# Nanobody substitutions against a Clostridiaceae helix-turn-helix protein

A tryptophan on a helix was the most distinctive residue of this site, offering a broad aromatic surface in the company of a tyrosine and several basic side chains. It belonged to the target, a helix-turn-helix protein from Clostridiaceae. All structures and binding outcomes described here were computed, not measured.

Target sequence, possibly one domain of the protein: MVLVANTNEFNKLKKELGLNYSQLAQKIGVSRTQLWRVLNQQCVPGEQFITGFKIAFPNCEFEKFFLLQTLQQSDTQSTA

Starting nanobody (VHH): EVQLVESGGGLVQPGRSLTLSCAASGFTDPILLMTWYRQAPGKQRELVAFITEDDTDYADSVKGRFTISRDNAKNSIYLQMNSLRPEDTALYYCAAQSLSTYGPPRILKYWGQGTQVTVSS

Numbering ran sequentially along each chain, without an antibody scheme. In the starting model, the binder's CDR2 covered target Trp36 and Tyr21, while CDR1 and CDR3 met a more polar stretch around target Asn8 and Asn40. Each step modified the incumbent, the best design up to that point.

## Step 1: Y58I

Tyr58 in CDR2 hydrogen-bonded through its backbone to target Arg32. With isoleucine there, computed binding went up, and the substitution was kept. The backbone bond survived. Elsewhere, binder Leu33 moved from target Asn40 to Thr7, and binder Leu99 reached target Asn8. The contacts at position 58 itself did not explain the gain.

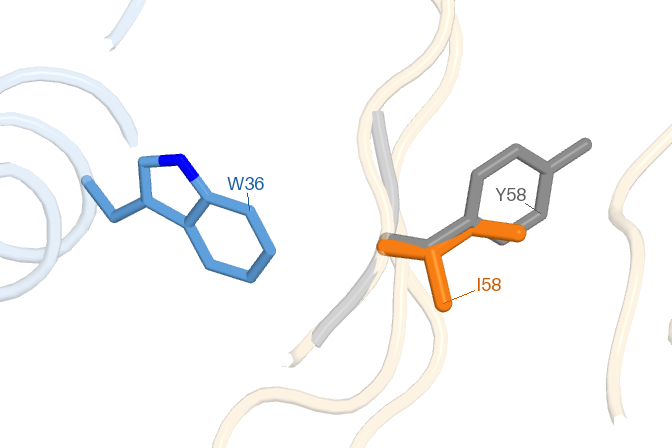
Y58I near target Trp36, with the old side chain in gray, the new one in orange and the target in blue. Here and below, any dashes link polar atoms that lie close in one sampled model; the discussion ignores those that don't recur across predictions.

## Step 2: L33M

Leu33 in CDR1 rested against target Thr7. The methionine variant outperformed the incumbent in silico and replaced it. Met33 lay against target Leu39 and Asn40, while binder Leu32 picked up target Thr7. The longer, more flexible nonpolar chain probably fitted this surface better.

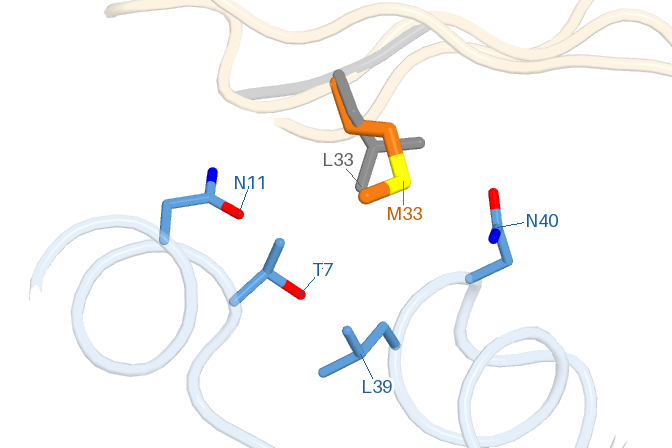
L33M with target Thr7, Asn11, Leu39 and Asn40.

## Step 3: F50T and D57F

Phe50 and Asp57 in CDR2 both touched target Tyr21 and Trp36. The aspartate also formed a salt bridge with target Arg32 and a hydrogen bond to Trp36. Computed binding went down sharply with the pair of substitutions.

In a shifted pose, Thr50 hydrogen-bonded to target Trp36, and Phe57 leaned on target Arg32 and Trp36. Neither reached target Tyr21, and binder Asp54 lost its salt bridge to target Lys15. Lost charge pairing and aromatic packing were both plausible causes.

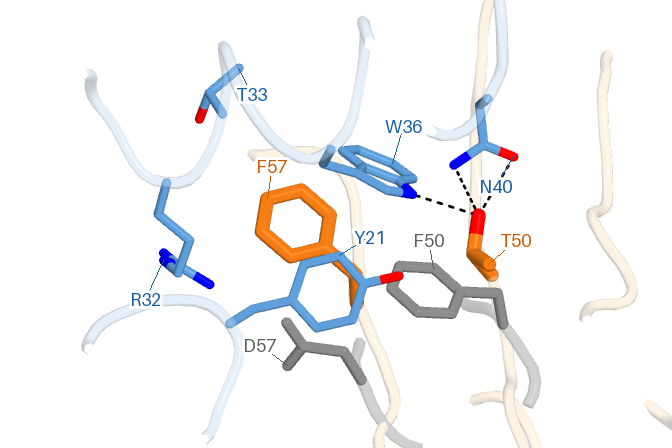
F50T and D57F with target Tyr21, Arg32 and Trp36.

## Step 4: T35P

Proline replaced CDR1's Thr35, which hydrogen-bonded to target Asn40. The variant underperformed in silico. Pro35 still touched that asparagine but had no hydroxyl to bond with it, and binder Leu47 lost contact with target Arg37. The missing bond, or proline's constraint on the backbone, may have been responsible.

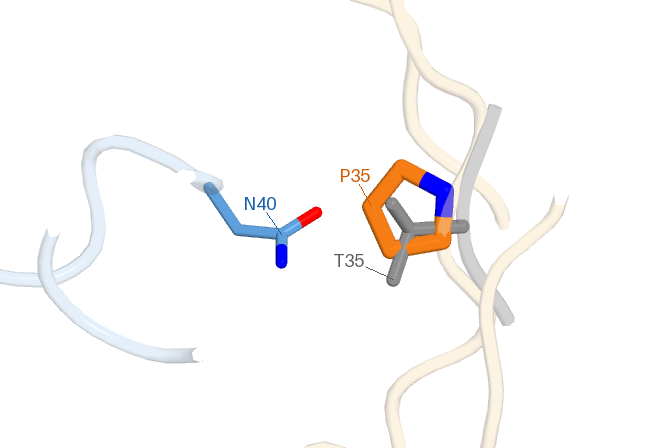
T35P beside target Asn40.

## Step 5: F50V and R106P

Binder Phe50 lay against target Tyr21 and Trp36, whereas Arg106 in CDR3 only grazed target Leu67 and Gln69. Changing both sent computed binding far down. No reliable pose emerged. Valine may have been too small to cover the aromatic patch, or proline may have distorted CDR3.

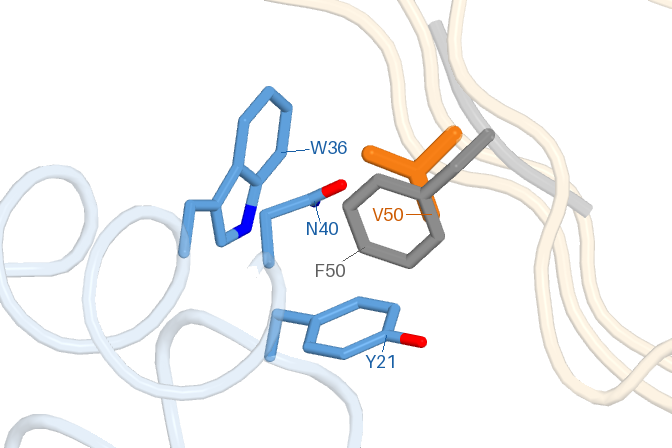
F50V with target Tyr21, Trp36 and Asn40.

## Step 6: L32H

Leu32 in CDR1 contacted target Thr7 and Asn8, with a backbone hydrogen bond to Asn11. Histidine underperformed it in silico. His32 touched and hydrogen-bonded to target Asn8 but gave up Thr7 and Asn11, and binder Leu99 lost its hold on target Asn8. The new bond and some fresh packing elsewhere apparently did not repay those losses.

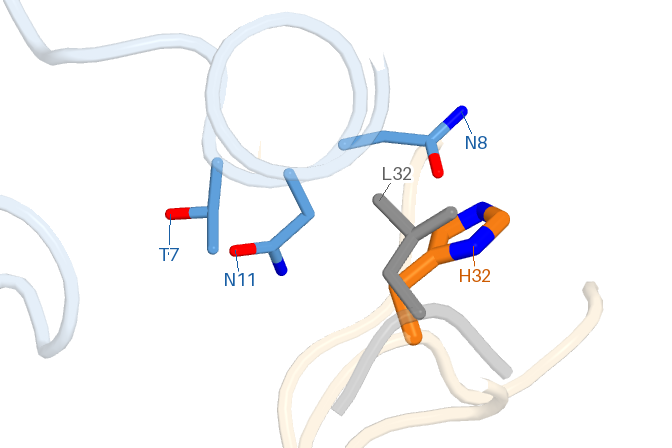
L32H with target Thr7, Asn8 and Asn11.

## Step 7: D57W

Tryptophan took the place of binder Asp57, the partner of target Tyr21, Arg32 and Trp36. Computed binding went down steeply, and the complex could not be modelled with confidence. A bulky neutral ring could not keep the salt bridge and probably crowded the target's own rings.

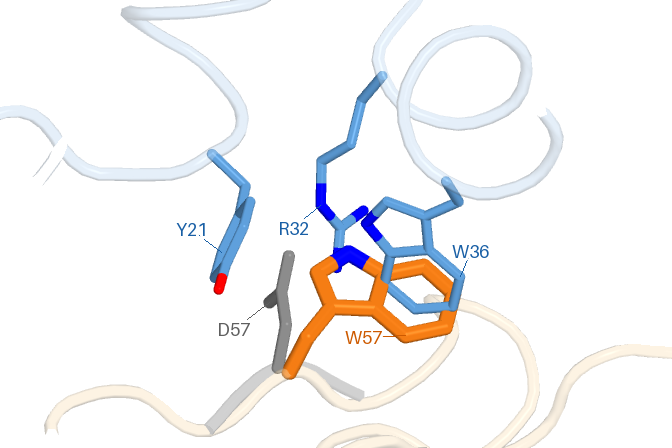
D57W laid onto the incumbent's pose, with target Tyr21, Arg32 and Trp36.

## Step 8: L99H

Leu99 in CDR3 sat against target Asn8. Computed binding went down with histidine. His99 kept the contact and added a hydrogen bond, but binder Met33, Leu47 and Gln97 lost packing against target Asn40, Arg37 and Gln41, respectively. The bond seemed to come at the expense of the wider fit.

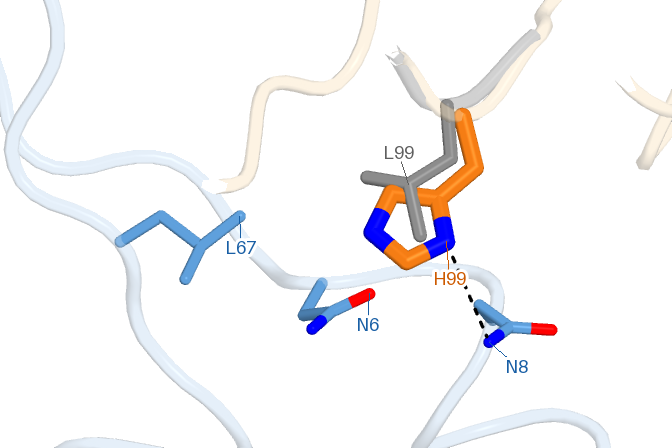
L99H with target Asn6, Asn8 and Leu67.

## Step 9: F50L and R106N

Leucine replaced binder Phe50 over target Tyr21 and Trp36, and asparagine replaced binder Arg106 at the fringe of target Leu67 and Gln69. The pair underperformed by a wide margin in silico, leaving no trustworthy pose. Since Arg106 made so little contact, loss of the phenyl ring was the likelier cause, though it was never tested alone.

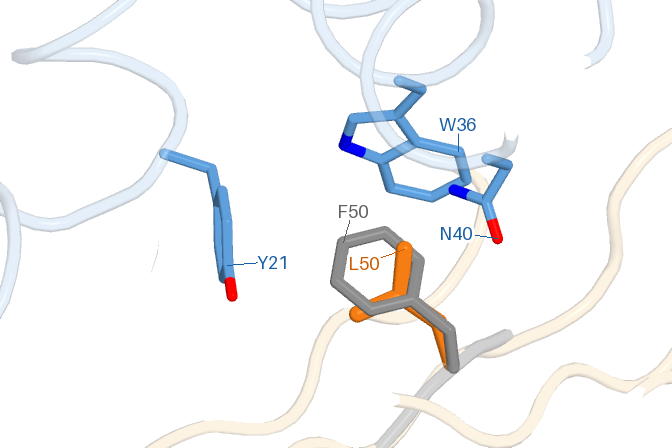
F50L laid onto the incumbent's pose, with target Tyr21, Trp36 and Asn40.

## Step 10: L32T and P105F

Binder Leu32 met target Thr7, Asn8 and Asn11, and Pro105 in CDR3 rested on target Leu67. With both substituted, computed binding went far down. The pose was too uncertain to read contacts from. Threonine offered less nonpolar surface, and removing proline may have reshaped the loop, but the effects could not be separated.

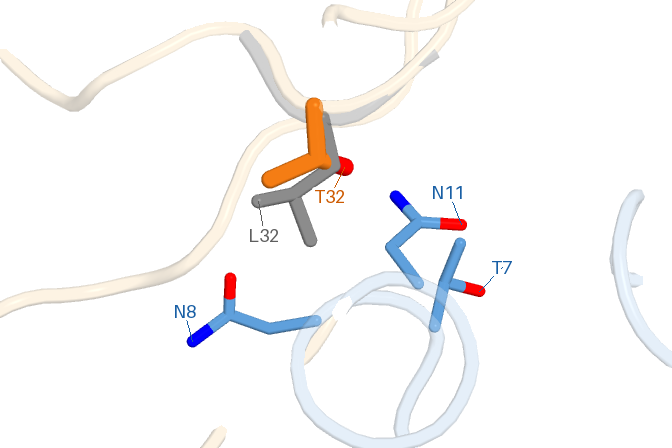
L32T laid onto the incumbent's pose, with target Thr7, Asn8 and Asn11.

## Step 11: I107L

Ile107 in CDR3 nestled among target Val4, Asn6 and Gln41, its backbone bonded to Gln69. Its isomer leucine underperformed in silico. Leu107 traded target Val4 for Leu67 and kept the rest, while CDR1 lost packing against target Thr7 and Asn40. The different branching may have altered how the binder sat.

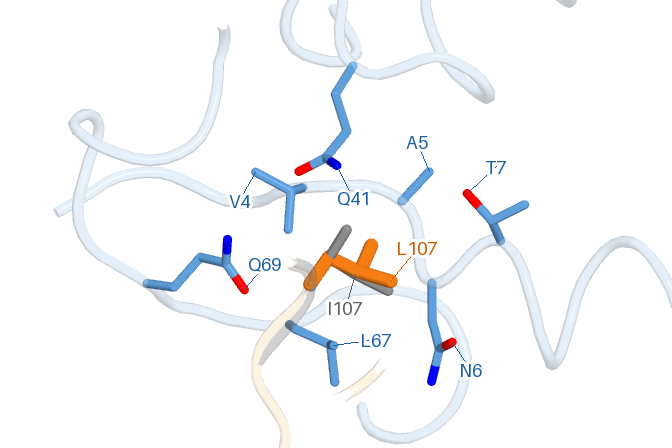
I107L with target Val4, Asn6, Gln41, Leu67 and Gln69.

## Step 12: M33A

Binder Met33, which touched target Leu39 and Asn40, was shortened to alanine. The drop in computed binding was large. Ala33 made no consistent contact, and binder Lys63 came close to the like charge of target Arg32. A methyl group was probably too short to reach the target.

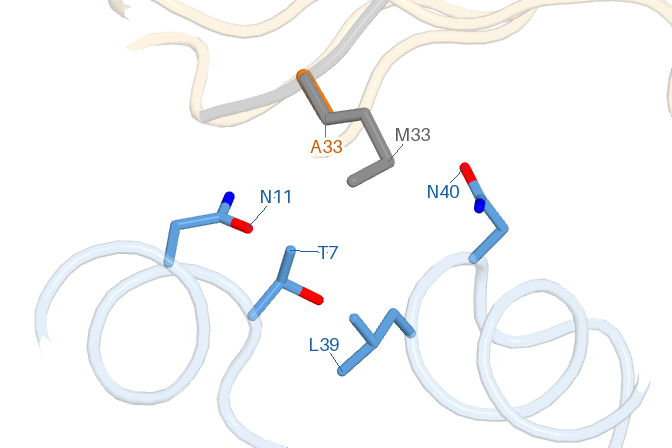
M33A with target Thr7, Asn11, Leu39 and Asn40.

## Step 13: M33E

Glutamate, of similar length to methionine, replaced binder Met33 against target Leu39 and Asn40. It heavily underperformed in silico and gave no dependable pose. Reach alone seemed insufficient, perhaps because burying a carboxylate beside a leucine was costly.

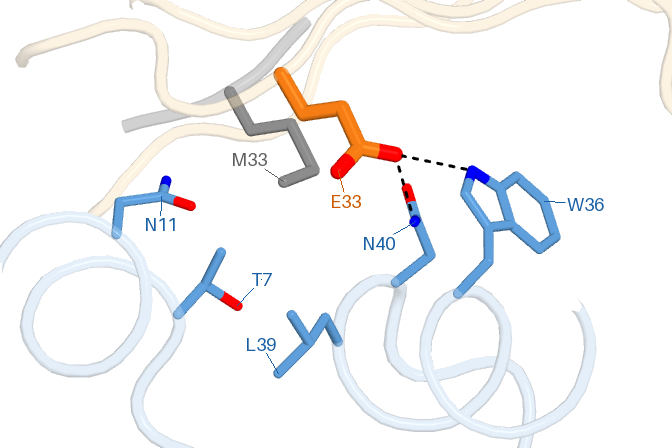
M33E with target Thr7, Trp36, Leu39 and Asn40.

## Step 14: D57I and K109H

Binder Asp57 engaged target Tyr21, Arg32 and Trp36. Lys109 in CDR3 hydrogen-bonded to the backbone of target Asn40 and, through its own backbone, to target Gln72. Computed binding went down sharply, and the binder could not be placed reliably. Loss of the aspartate would fit steps 3 and 7, although the histidine may have contributed.

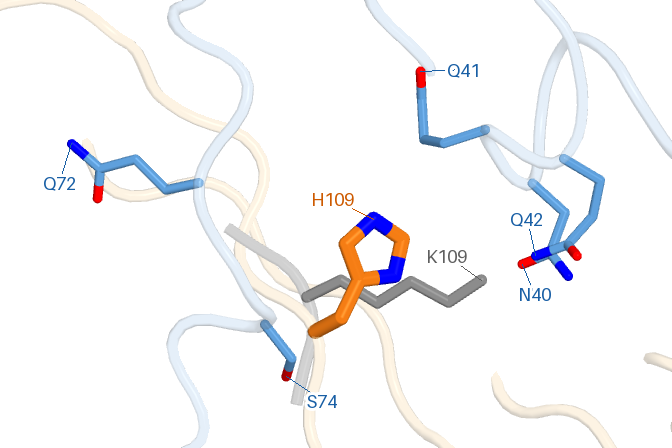
K109H with target Asn40, Gln41, Gln42 and Gln72.

## Step 15: L32I and K109L

Binder Leu32 contacted target Thr7, Asn8 and Asn11, while binder Lys109 bonded to target Asn40 and Gln72. The double substitution outperformed the incumbent in silico and was carried forward.

Ile32 retained target Thr7 and Asn8 without the bond to Asn11, and Leu109 only brushed the target. Binder Met33 gained target Thr7 and lost Asn40, and binder framework residue Tyr37 gained packing and a hydrogen bond with target Gln42. That new contact may have outweighed the lost bonds, but neither substitution could be credited alone.

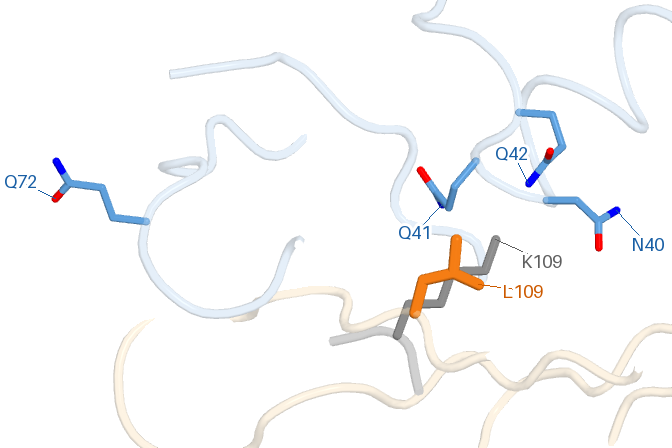
K109L with target Asn40, Gln41, Gln42 and Gln72.

## Step 16: Q97N

Gln97 in CDR3 hydrogen-bonded to target Thr7, Gln41 and the backbone of Leu39. When it became asparagine, computed binding went down. Asn97 kept only the bond to target Gln41, suggesting that an amide one methylene shorter could not span these partners.

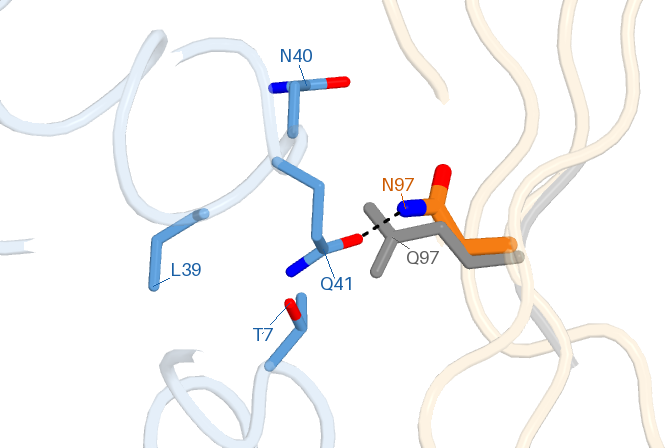
Q97N with target Thr7, Leu39, Asn40 and Gln41.

## The final design and what the predictions favored

The best design came from step 15 and carried L32I, L33M, Y58I and K109L. It far outperformed the starting nanobody in silico, and its interface was predicted with confidence.

Final sequence: EVQLVESGGGLVQPGRSLTLSCAASGFTDPIIMMTWYRQAPGKQRELVAFITEDDTDIADSVKGRFTISRDNAKNSIYLQMNSLRPEDTALYYCAAQSLSTYGPPRILLYWGQGTQVTVSS

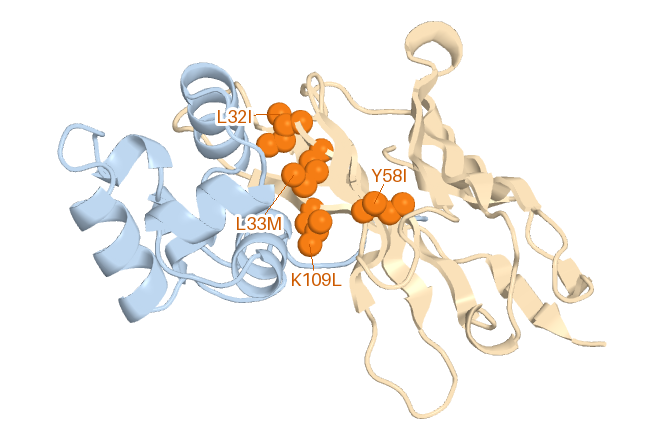
The final complex, with the target in pale blue, the binder in pale orange and the side chains that differ from the start as orange spheres.

Around target Trp36 and Tyr21, the predictions favored an aspartate at binder position 57, paired with target Arg32, and probably an aromatic ring at position 50. Binder Asp54, Asp55 and Asp60 added salt bridges to target Lys15, Lys14 and Arg32, though they were never varied.

Along the target's polar stretch, the predictions favored nonpolar binder side chains of particular shapes: methionine at 33, isoleucine or leucine at 32, leucine at 99 and isoleucine at 107. Hydrogen bonding came from the hydroxyl of binder Thr35 and the long amide of Gln97. Isoleucine was preferred to tyrosine at 58, and the lysine at 109 was dispensable, at least alongside L32I.

The changes to avoid, by these predictions, were removing binder Asp57 or Phe50, putting a tiny or acidic residue at 33, placing proline at 35, shortening Gln97, and exchanging aliphatic packing for a histidine bond to target Asn8.